# Tuning a minibinder against a bacterial cytochrome c

The target was a bacterial cytochrome c, a member of a family of heme proteins. Its binding site was mostly helical, mixing small and nonpolar side chains with charged and polar ones.

Target sequence: MKRVMFGVLLASCLPMLAWAEGEKAPEREVMKLAPEHETHVRYEMRGFLVSLQGINEALAKQDFEAVARYARQSGAQAPQAAPRGLGKALPPRFREMGSTTHAAFDQLAVDAATMGDTRVVLEQVSGIMKNCIQCHSAYRFGK

Starting minibinder, 86 residues: MARKVKMTPEIILKYLRYVKEEFGSPERVRRMLEMPYFEERFRERFVDQYEEVRRILMELAKDPEVRPYARVYLRMLRRLYRERRR

Structure prediction before any mutation:
Amino acid sequence: MKRVMFGVLLASCLPMLAWAEGEKAPEREVMKLAPEHETHVRYEMRGFLVSLQGINEALAKQDFEAVARYARQSGAQAPQAAPRGLGKALPPRFREMGSTTHAAFDQLAVDAATMGDTRVVLEQVSGIMKNCIQCHSAYRFGK
Amino acid sequence: MARKVKMTPEIILKYLRYVKEEFGSPERVRRMLEMPYFEERFRERFVDQYEEVRRILMELAKDPEVRPYARVYLRMLRRLYRERRR
């Protein structure tokens, strides 16, 4: 039992391994957008969820044509009536991440339609969701 | 780990038909392929299998249905392959 008393001091020397405080998400950059700009961005975000739901539903049926169709709804060539000035109001990195997300949906669409491979589709869905996580870890709407 | 799918004549033909239908012109396809995200995916899908993909695209460039798109893909393939050797 005498060795337990010496171990107490060493255990207290590792507060840096108590990373519970360090596991907090970093403070996010606040995007102060005009109401119509914020409404449009939120609309696009909901569109991504609609696409992801449809992709998953179609994939469960192995309907790769439908997978591609749902993915194209969030692709870069799907016209969206963006409010004037939105591009200038967005942080450049946010705009780039959004463009990457739209491109990722287009790539998923072509791969699904051409390869018809469940694992290829799931890998790309994972990549899209990783981009969602990265952006939502970096930005928030505010004030 | 990323699943690698072997590029076959059937898959590549479907790719060319897809981009023809969805983008409507070889120029729009070229601009799309030059976006950083698409360029990186192009490396993963096609450049990693350069010799097979090159032979398939050269054969498909003889097919009038997809010839302009096969040529766009060939030019991109050769360019990115050259860059990869560095």
């Amino acid at each position: 039992m005498k060795r337990v008393m010496f171990g107490v001091l060493l255990a207290s020397c590792l507060p840096m391994l108590a990373w519970a405080e360090g596991e907090k998400a970093p403070e996010r950059e606040v995007m102060k957008l005009a109401p119509e700009h914020e409404t449009h961005v939120r609309y696009e975000m909901r569109g991504f969820l609609v696409s992801l739901q449809g992709i998953n539903e179609a994939l469960a049926k192995q309907d790769f044509e439908a997978v591609a169709r749902y993915a194209r709804q969030s692709g870069a060539q799907a016209p969206q009536a963006a409010p004037r000035g939105l591009g200038k109001a967005l942080p450049p990195r946010f705009r780039e991440m959004g463009s990457t997300t739209h491109a990722a949906f287009d790539q998923l669409a072509v791969d699904a339609a051409t390869m018809g491979d469940t694992r290829v589709v799931l890998e790309q869905v994972s990549g899209i969701m990783k981009n969602c996580i990265q952006c939502h870890s970096a930005y928030r709407f505010g004030k | 780990m990323a699943r690698k799918v072997k590029m076959t004549p059937e898959i590549i033909l479907k790719y060319l038909r897809y981009v023809k239908e969805e983008f409507g012109s070889p120029e729009r396809v070229r601009r799309m392929l030059e976006m950083p995200y698409f360029e990186e995916r192009f490396r993963e899908r096609f450049v990693d299998q350069y010799e097979e993909v090159r032979r398939i695209l050269m054969e498909l460039a003889k097919d009038p249905e997809v010839r302009p798109y096969a040529r766009v893909y060939l030019r991109m393939l050769r360019r990115l392959y050259r860059e990869r050797r560095r």

All structures and binding outcomes here were computed, and none came from an experiment.

The binder met the target through its N-terminal loop and its first and third helices. Each variant was built on the best design so far, called the parent sequence, and its mutations were carried forward only if it improved on that parent.

## 1. Y18F + R41M

Binder Y18 lay against target A109, V110 and A113, and binder R41 against target Q107. With the parent sequence as the baseline, Y18F + R41M sharply lowered predicted affinity.

Both new side chains kept those partners, although binder R3 stopped packing against target D117 and R119. The local contacts did not explain so large a loss.

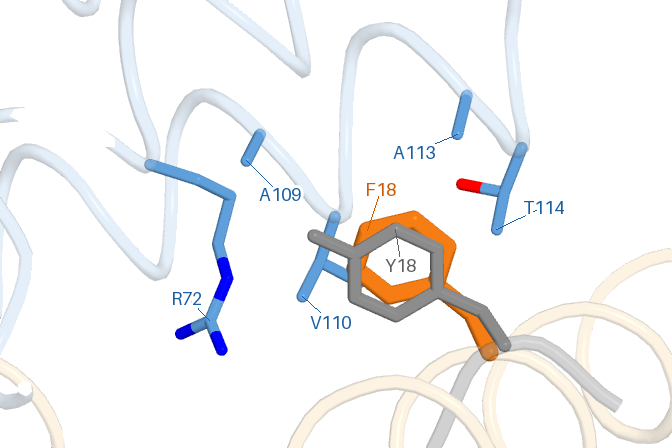
Y18F near target R72, A109, V110 and A113, with the old side chain gray, the new one orange and target residues blue. Here and below, any dashes link polar atoms that lie close in one sampled model; the description keeps to bonds found in a majority of the models.

## 2. F38M + R45Q

Binder F38 rested on target A103, D106 and Q107, while binder R45 formed a salt bridge with target D111. With F38M + R45Q installed, the design was predicted to be a far inferior binder.

No reliable bound arrangement emerged, so new contacts could not be assigned. Losing an aromatic ring, a charge pair or both could have been responsible.

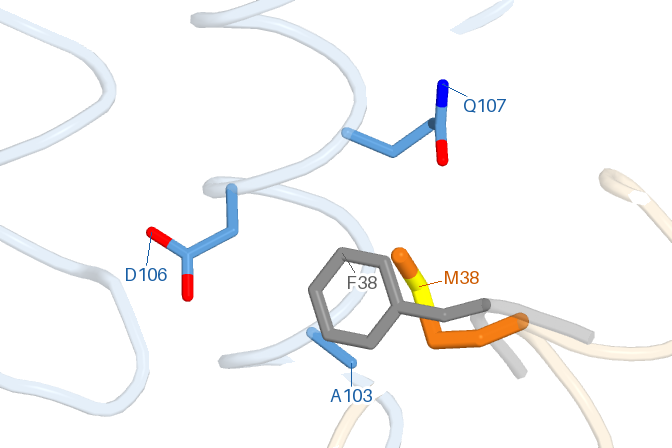
F38M with target A103, D106 and Q107.

## 3. Y18W + F38A

Binder Y18 covered target A109, V110 and A113, and binder F38 covered target A103, D106 and Q107. When introduced, Y18W + F38A severely impaired modelled binding.

The larger W18 also reached target R72, but A38 only grazed target Q107, and binder Y37 lost target T100 and A103. Removing the ring at position 38 may have loosened its neighbor too.

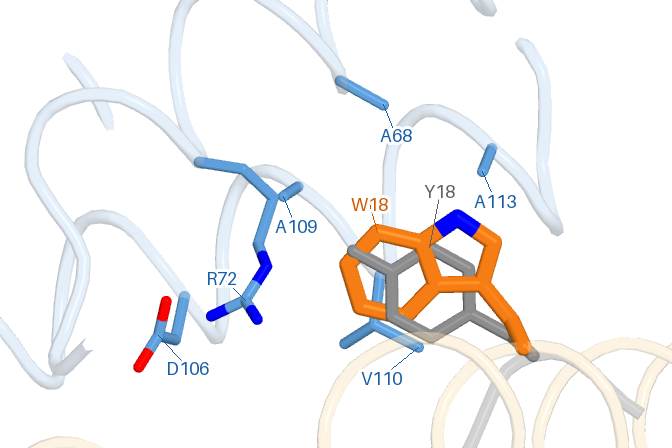
Y18W with target R72, A109, V110 and A113.

## 4. E39K + R41K

Binder E39 had no stable contact with the target, and binder R41 leaned on target Q107. Introducing E39K + R41K gave an improvement in predicted binding.

K39 made no stable contact either, and K41 kept target Q107, so the contacts offered no explanation. Added positive charge may have suited a site bearing target D106 and D111. Both mutations entered the parent sequence.

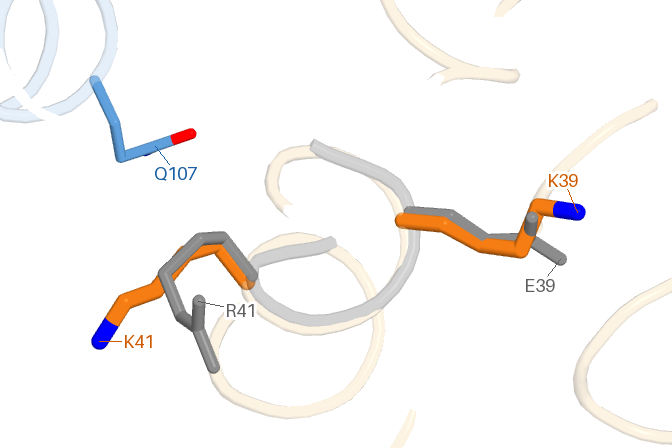
R41K and E39K with target Q107.

## 5. R3E + Y37L

Binder R3 formed a salt bridge with target D117, lay against R119 and hydrogen-bonded through the backbone to E123. Binder Y37 spanned target T100, A103, A104 and Q107. The computed binding call for R3E + Y37L was a large loss.

E3 merely brushed target R119, and L37 retained only target A103 and A104. Charge reversal near an aspartate and reduced coverage of the target helix were both plausible costs.

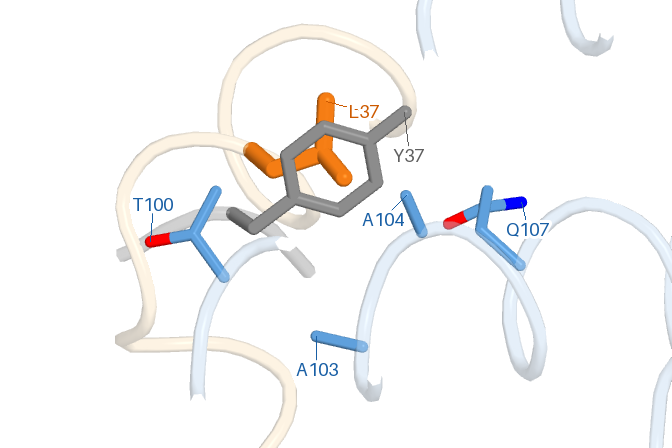
Y37L with target T100, A103, A104 and Q107.

## 6. A2S + E22A

Binder A2 grazed target E123, while binder E22 lay against target R72 in a salt bridge. With A2S + E22A introduced, predicted affinity fell steeply.

S2 behaved like the alanine before it. A22 made a backbone hydrogen bond to target Q77 but could not pair with R72, making the missing acid the likelier cause.

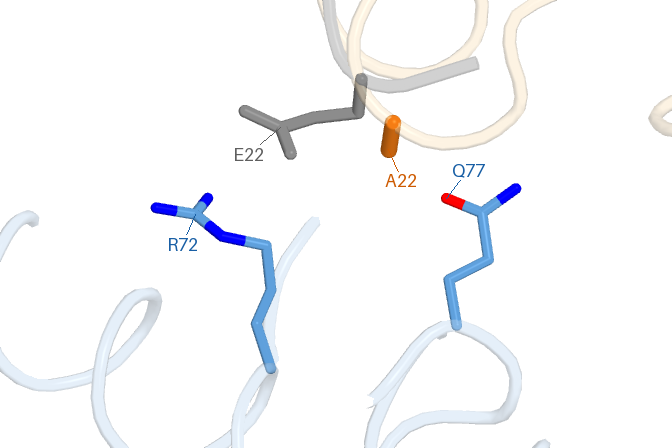
E22A with target R72 and Q77.

## 7. R3K + Y18W

Binder R3 engaged target D117, R119 and E123. In this parent, binder Y18 hydrogen-bonded to target R72 as well as covering A109, V110 and A113. Relative to that baseline, R3K + Y18W lowered predicted affinity.

K3 held no lasting contact, while W18 lost target A113 and touched R72 without the hydrogen bond. Keeping the charge or aromatic character was apparently not enough: lysine lacks arginine's broad guanidinium group, and tryptophan lacks tyrosine's hydroxyl.

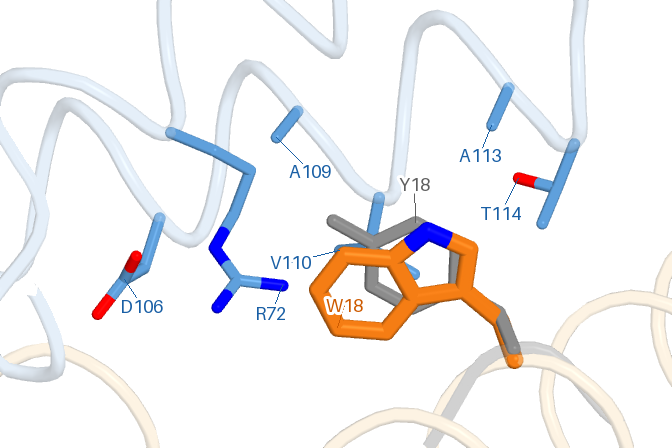
Y18W with target R72, A109, V110 and A113.

## 8. I11L + K41S

Binder I11 skimmed target T114 and M115, and binder K41 rested on target Q107. With I11L + K41S installed, the design was expected to be a much poorer binder.

L11 sat more firmly on both target residues and S41 kept Q107, but binder R3 lost its links to target D117, R119 and E123. A shifted loop or the lost positive charge may have outweighed the closer packing.

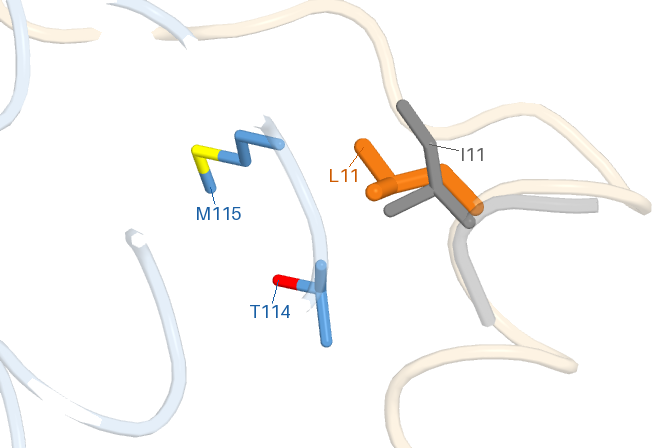
I11L with target T114 and M115.

## 9. F23L + R45M

Binder F23 lay against target Q77, while binder R45 paired with target D111 and touched M115. When introduced, F23L + R45M had essentially no effect on modelled binding, and the parent sequence stayed.

L23 kept target Q77, and M45 kept target M115 without the salt bridge. That charge pair therefore seemed dispensable here, which cast more suspicion on F38M in variant 2.

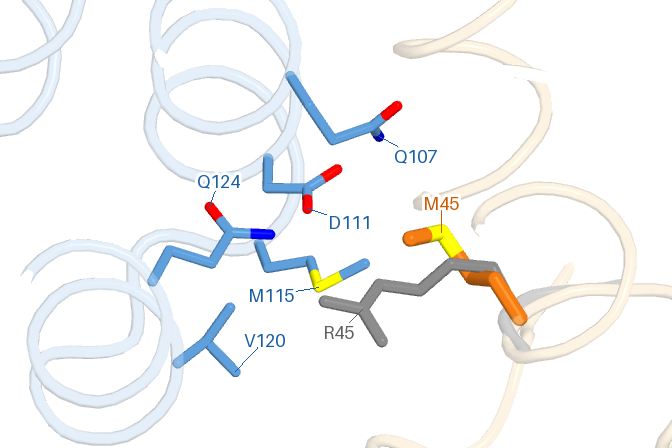
R45M with target Q107, D111 and M115.

## 10. M32L + E40R

Neither binder M32, in the second helix, nor binder E40, in the third, touched the target consistently. Introducing M32L + E40R gave no real shift in predicted binding.

L32 and R40 also stayed out of the interface. Evidently, added positive charge did not guarantee a gain.

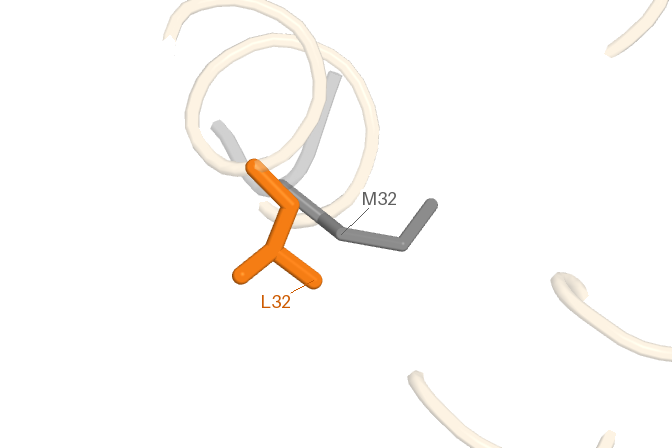
M32L, with no target residue close enough to be drawn.

## 11. M1L + Y15S

Binder M1 brushed target R119. Binder Y15 lay across target V110, T114 and M115 and hydrogen-bonded to D111. The computed call for M1L + Y15S was a heavy loss.

L1 remained peripheral, S15 only grazed target T114, and binder R3 lost its salt bridge. Serine retained a hydroxyl, but probably lacked the reach and nonpolar surface that let tyrosine bond and pack at once.

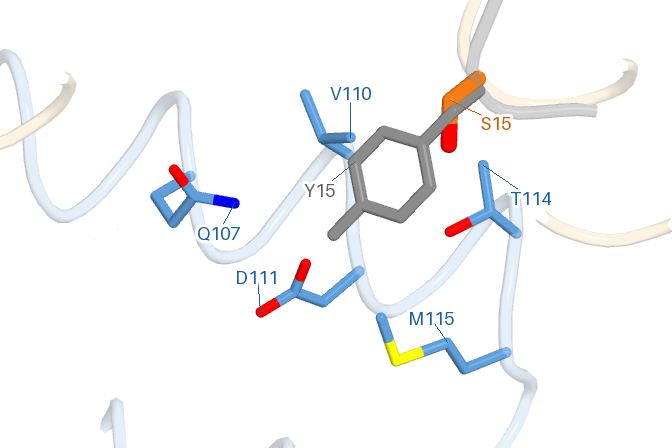
Y15S with target V110, D111, T114 and M115.

## 12. I11E + F38L

Binder I11 lightly touched target T114 and M115, and binder F38 sat on target A103, D106 and Q107. With I11E + F38L introduced, predicted affinity dropped sharply.

E11 settled against target M115, which binder Y15 lost, and L38 no longer reached target D106. An acid beside a nonpolar methionine and leucine's smaller surface could each have contributed.

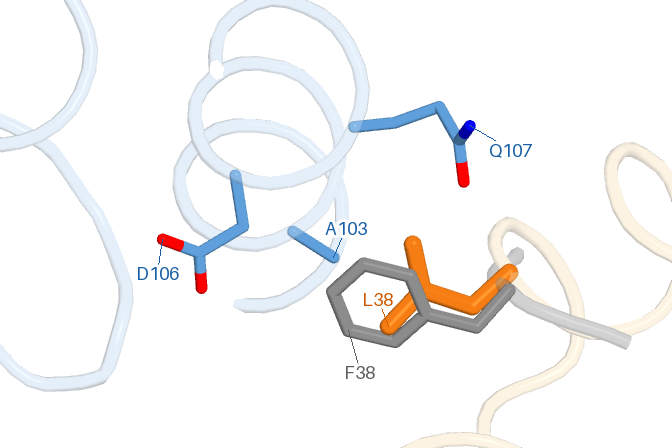
F38L with target A103, D106 and Q107.

## 13. K39R + K41R

Binder K39 had no regular partner, and binder K41 contacted target Q107. Against the parent sequence, K39R + K41R kept predicted affinity near baseline.

The arginines reproduced that contact pattern. Since position 41 was back to its starting residue, the gain in variant 4 probably owed more to replacing the acid at position 39.

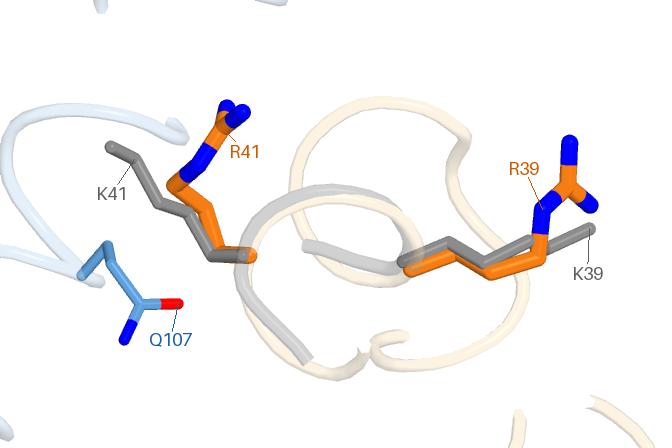
K41R and K39R with target Q107.

## 14. I11R + F38I

Binder I11 sat at the edge of target T114 and M115, while binder F38 met target A103, D106 and Q107. With I11R + F38I installed, the design was predicted to be a far weaker binder.

R11 only skimmed target T114, I38 lost target D106, and binder R3 lost its salt bridge. As with leucine, a branched side chain seemed a poor substitute for the ring, though position 11 had again changed alongside it.

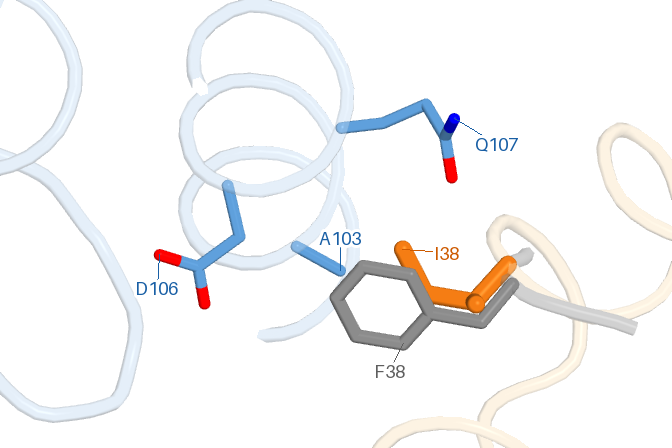
F38I with target A103, D106 and Q107.

## 15. V5R + F38K

Binder V5 rested on target M115, and binder F38 on target A103, D106 and Q107. When introduced, V5R + F38K left modelled binding about unchanged.

R5 kept target M115, hydrogen-bonded to its backbone and took over the salt bridge to D117 from binder R3. K38 traded the ring's packing for a hydrogen bond to target Q107. These polar contacts may have offset the losses, showing that F38 was not indispensable in the model. Neither mutation was kept.

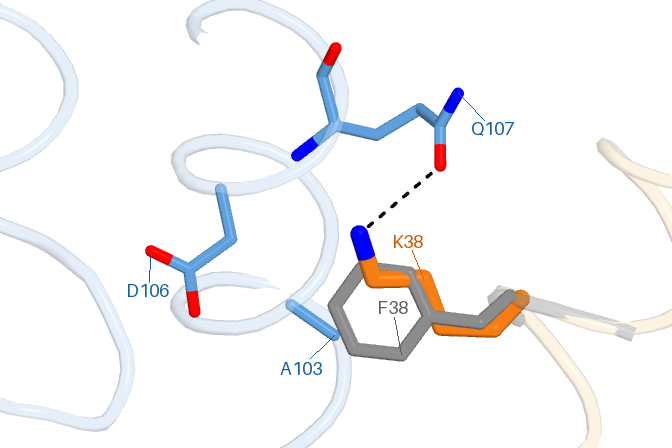
F38K with target A103, D106 and Q107.

## 16. M1N + M7Q

In the N-terminal loop, binder M1 grazed target R119 and binder M7 grazed target M115. Introducing M1N + M7Q gave a steep decline in predicted binding.

N1 had no lasting contact, Q7 still brushed target M115, and binder R3 lost its salt bridge and backbone hydrogen bond. The methionines' own contacts were too light to explain this, though they may have helped position the loop.

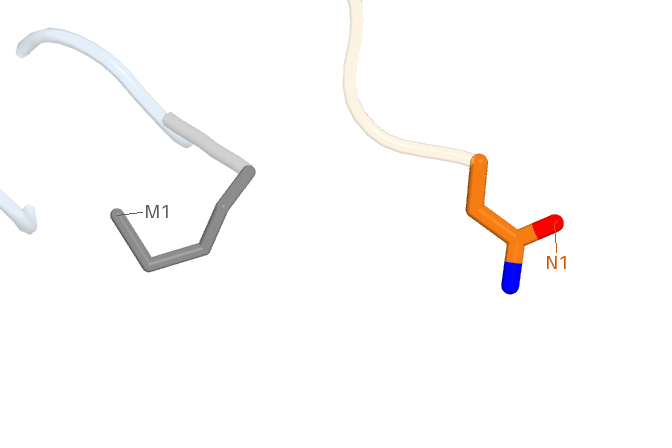
M1N, with the old binder laid onto the new pose and no target residue close enough to be drawn.

## 17. Y18I + F38V

Binder Y18 bonded to target R72 and covered A109, V110 and A113, while binder F38 covered target A103, D106 and Q107. The computed call for Y18I + F38V was a major loss.

I18 retained only target V110, V38 scarcely reached target A103 and Q107, and binder Y37 lost target T100 and A103. Short, branched side chains probably could not cover these alanine-rich surfaces as the rings had.

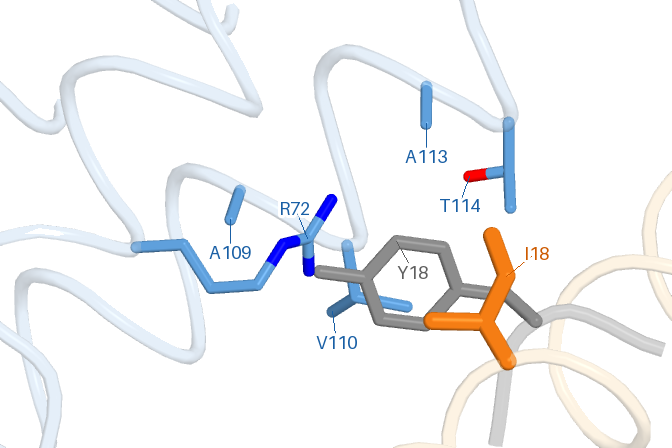
Y18I with target R72, A109, V110 and A113.

## 18. K14T + E22Y

Binder K14 lay against target T114, and binder E22 formed its salt bridge with target R72. With K14T + E22Y introduced, predicted affinity fell a long way.

T14 kept target T114. Y22 lay against target R72, hydrogen-bonded to it and added a backbone bond to Q77. Together with variant 6, this suggested that neutral contacts could not replace the charge pair, although K14T may have shared the cost.

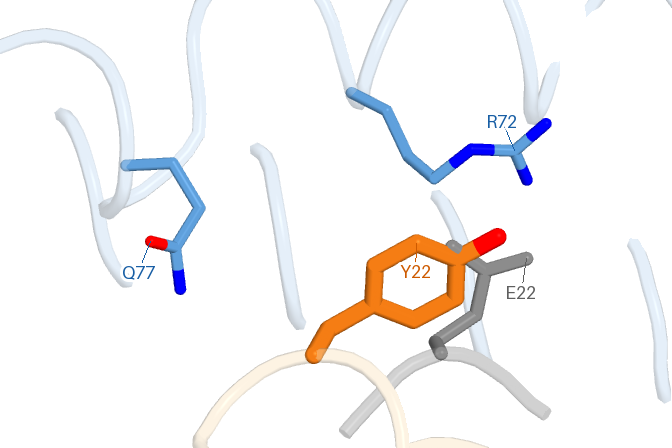
E22Y with target R72 and Q77.

## 19. E21K + R30A

Binder E21, in the first helix, and binder R30, in the second, had no stable target contacts. With the parent sequence as the baseline, E21K + R30A raised predicted affinity.

Neither new residue engaged the target, but other contacts shifted. Binder R3 reached target V120, and binder F23 moved from target Q77 to R72. Binder E22 gained a backbone hydrogen bond to target R72, while binder Y18 lost its own bond to that residue. The benefit was presumably indirect and could not be assigned to either mutation. Both were kept.

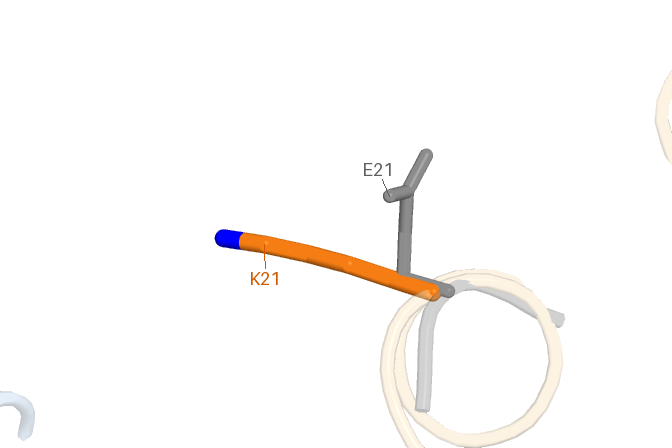
E21K, with no target residue close enough to be drawn.

## The resulting design

Variant 19 was the best design, carrying E21K + R30A + E39K + R41K. It was predicted to bind far better than the starting minibinder, with a confidently modelled interface.

Final sequence: MARKVKMTPEIILKYLRYVKKEFGSPERVARMLEMPYFKEKFRERFVDQYEEVRRILMELAKDPEVRPYARVYLRMLRRLYRERRR

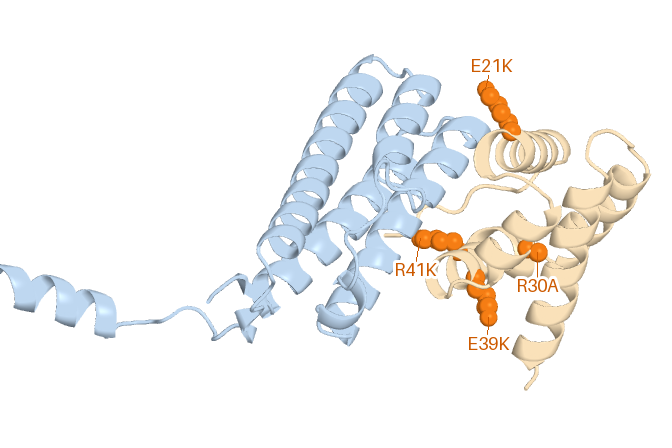
The whole final complex, with the target pale blue, the binder pale orange and side chains that differ from the start as orange spheres.

## What this target wants from a binder

The predictions favored aromatic side chains over the target's helical surface. Binder Y15 covered target V110, T114 and M115 while bonding to Q107 and D111, and binder Y18 covered target A109, V110 and A113. Binder Y37 and F38 spread over the target stretch from T100 to Q107. Binder F23 ended up against target R72, D106 and V110, though leucine had been tolerated there earlier.

They also favored an acid at binder position 22 facing target R72, and an arginine in the N-terminal loop facing target D117, supplied by binder R3 or, in one variant, R5. Lysine or arginine suited binder positions 39 and 41, whereas the salt bridge from binder R45 appeared optional.

The predictions argued against replacing Y15, Y18, Y37 or F38 with smaller nonpolar or short polar residues, enlarging Y18 to tryptophan, neutralizing E22, or altering I11 and the loop methionines. Because mutations came in pairs, these preferences remain inferences. Both predicted gains preserved the aromatic contacts and included a glutamate-to-lysine change just outside the interface.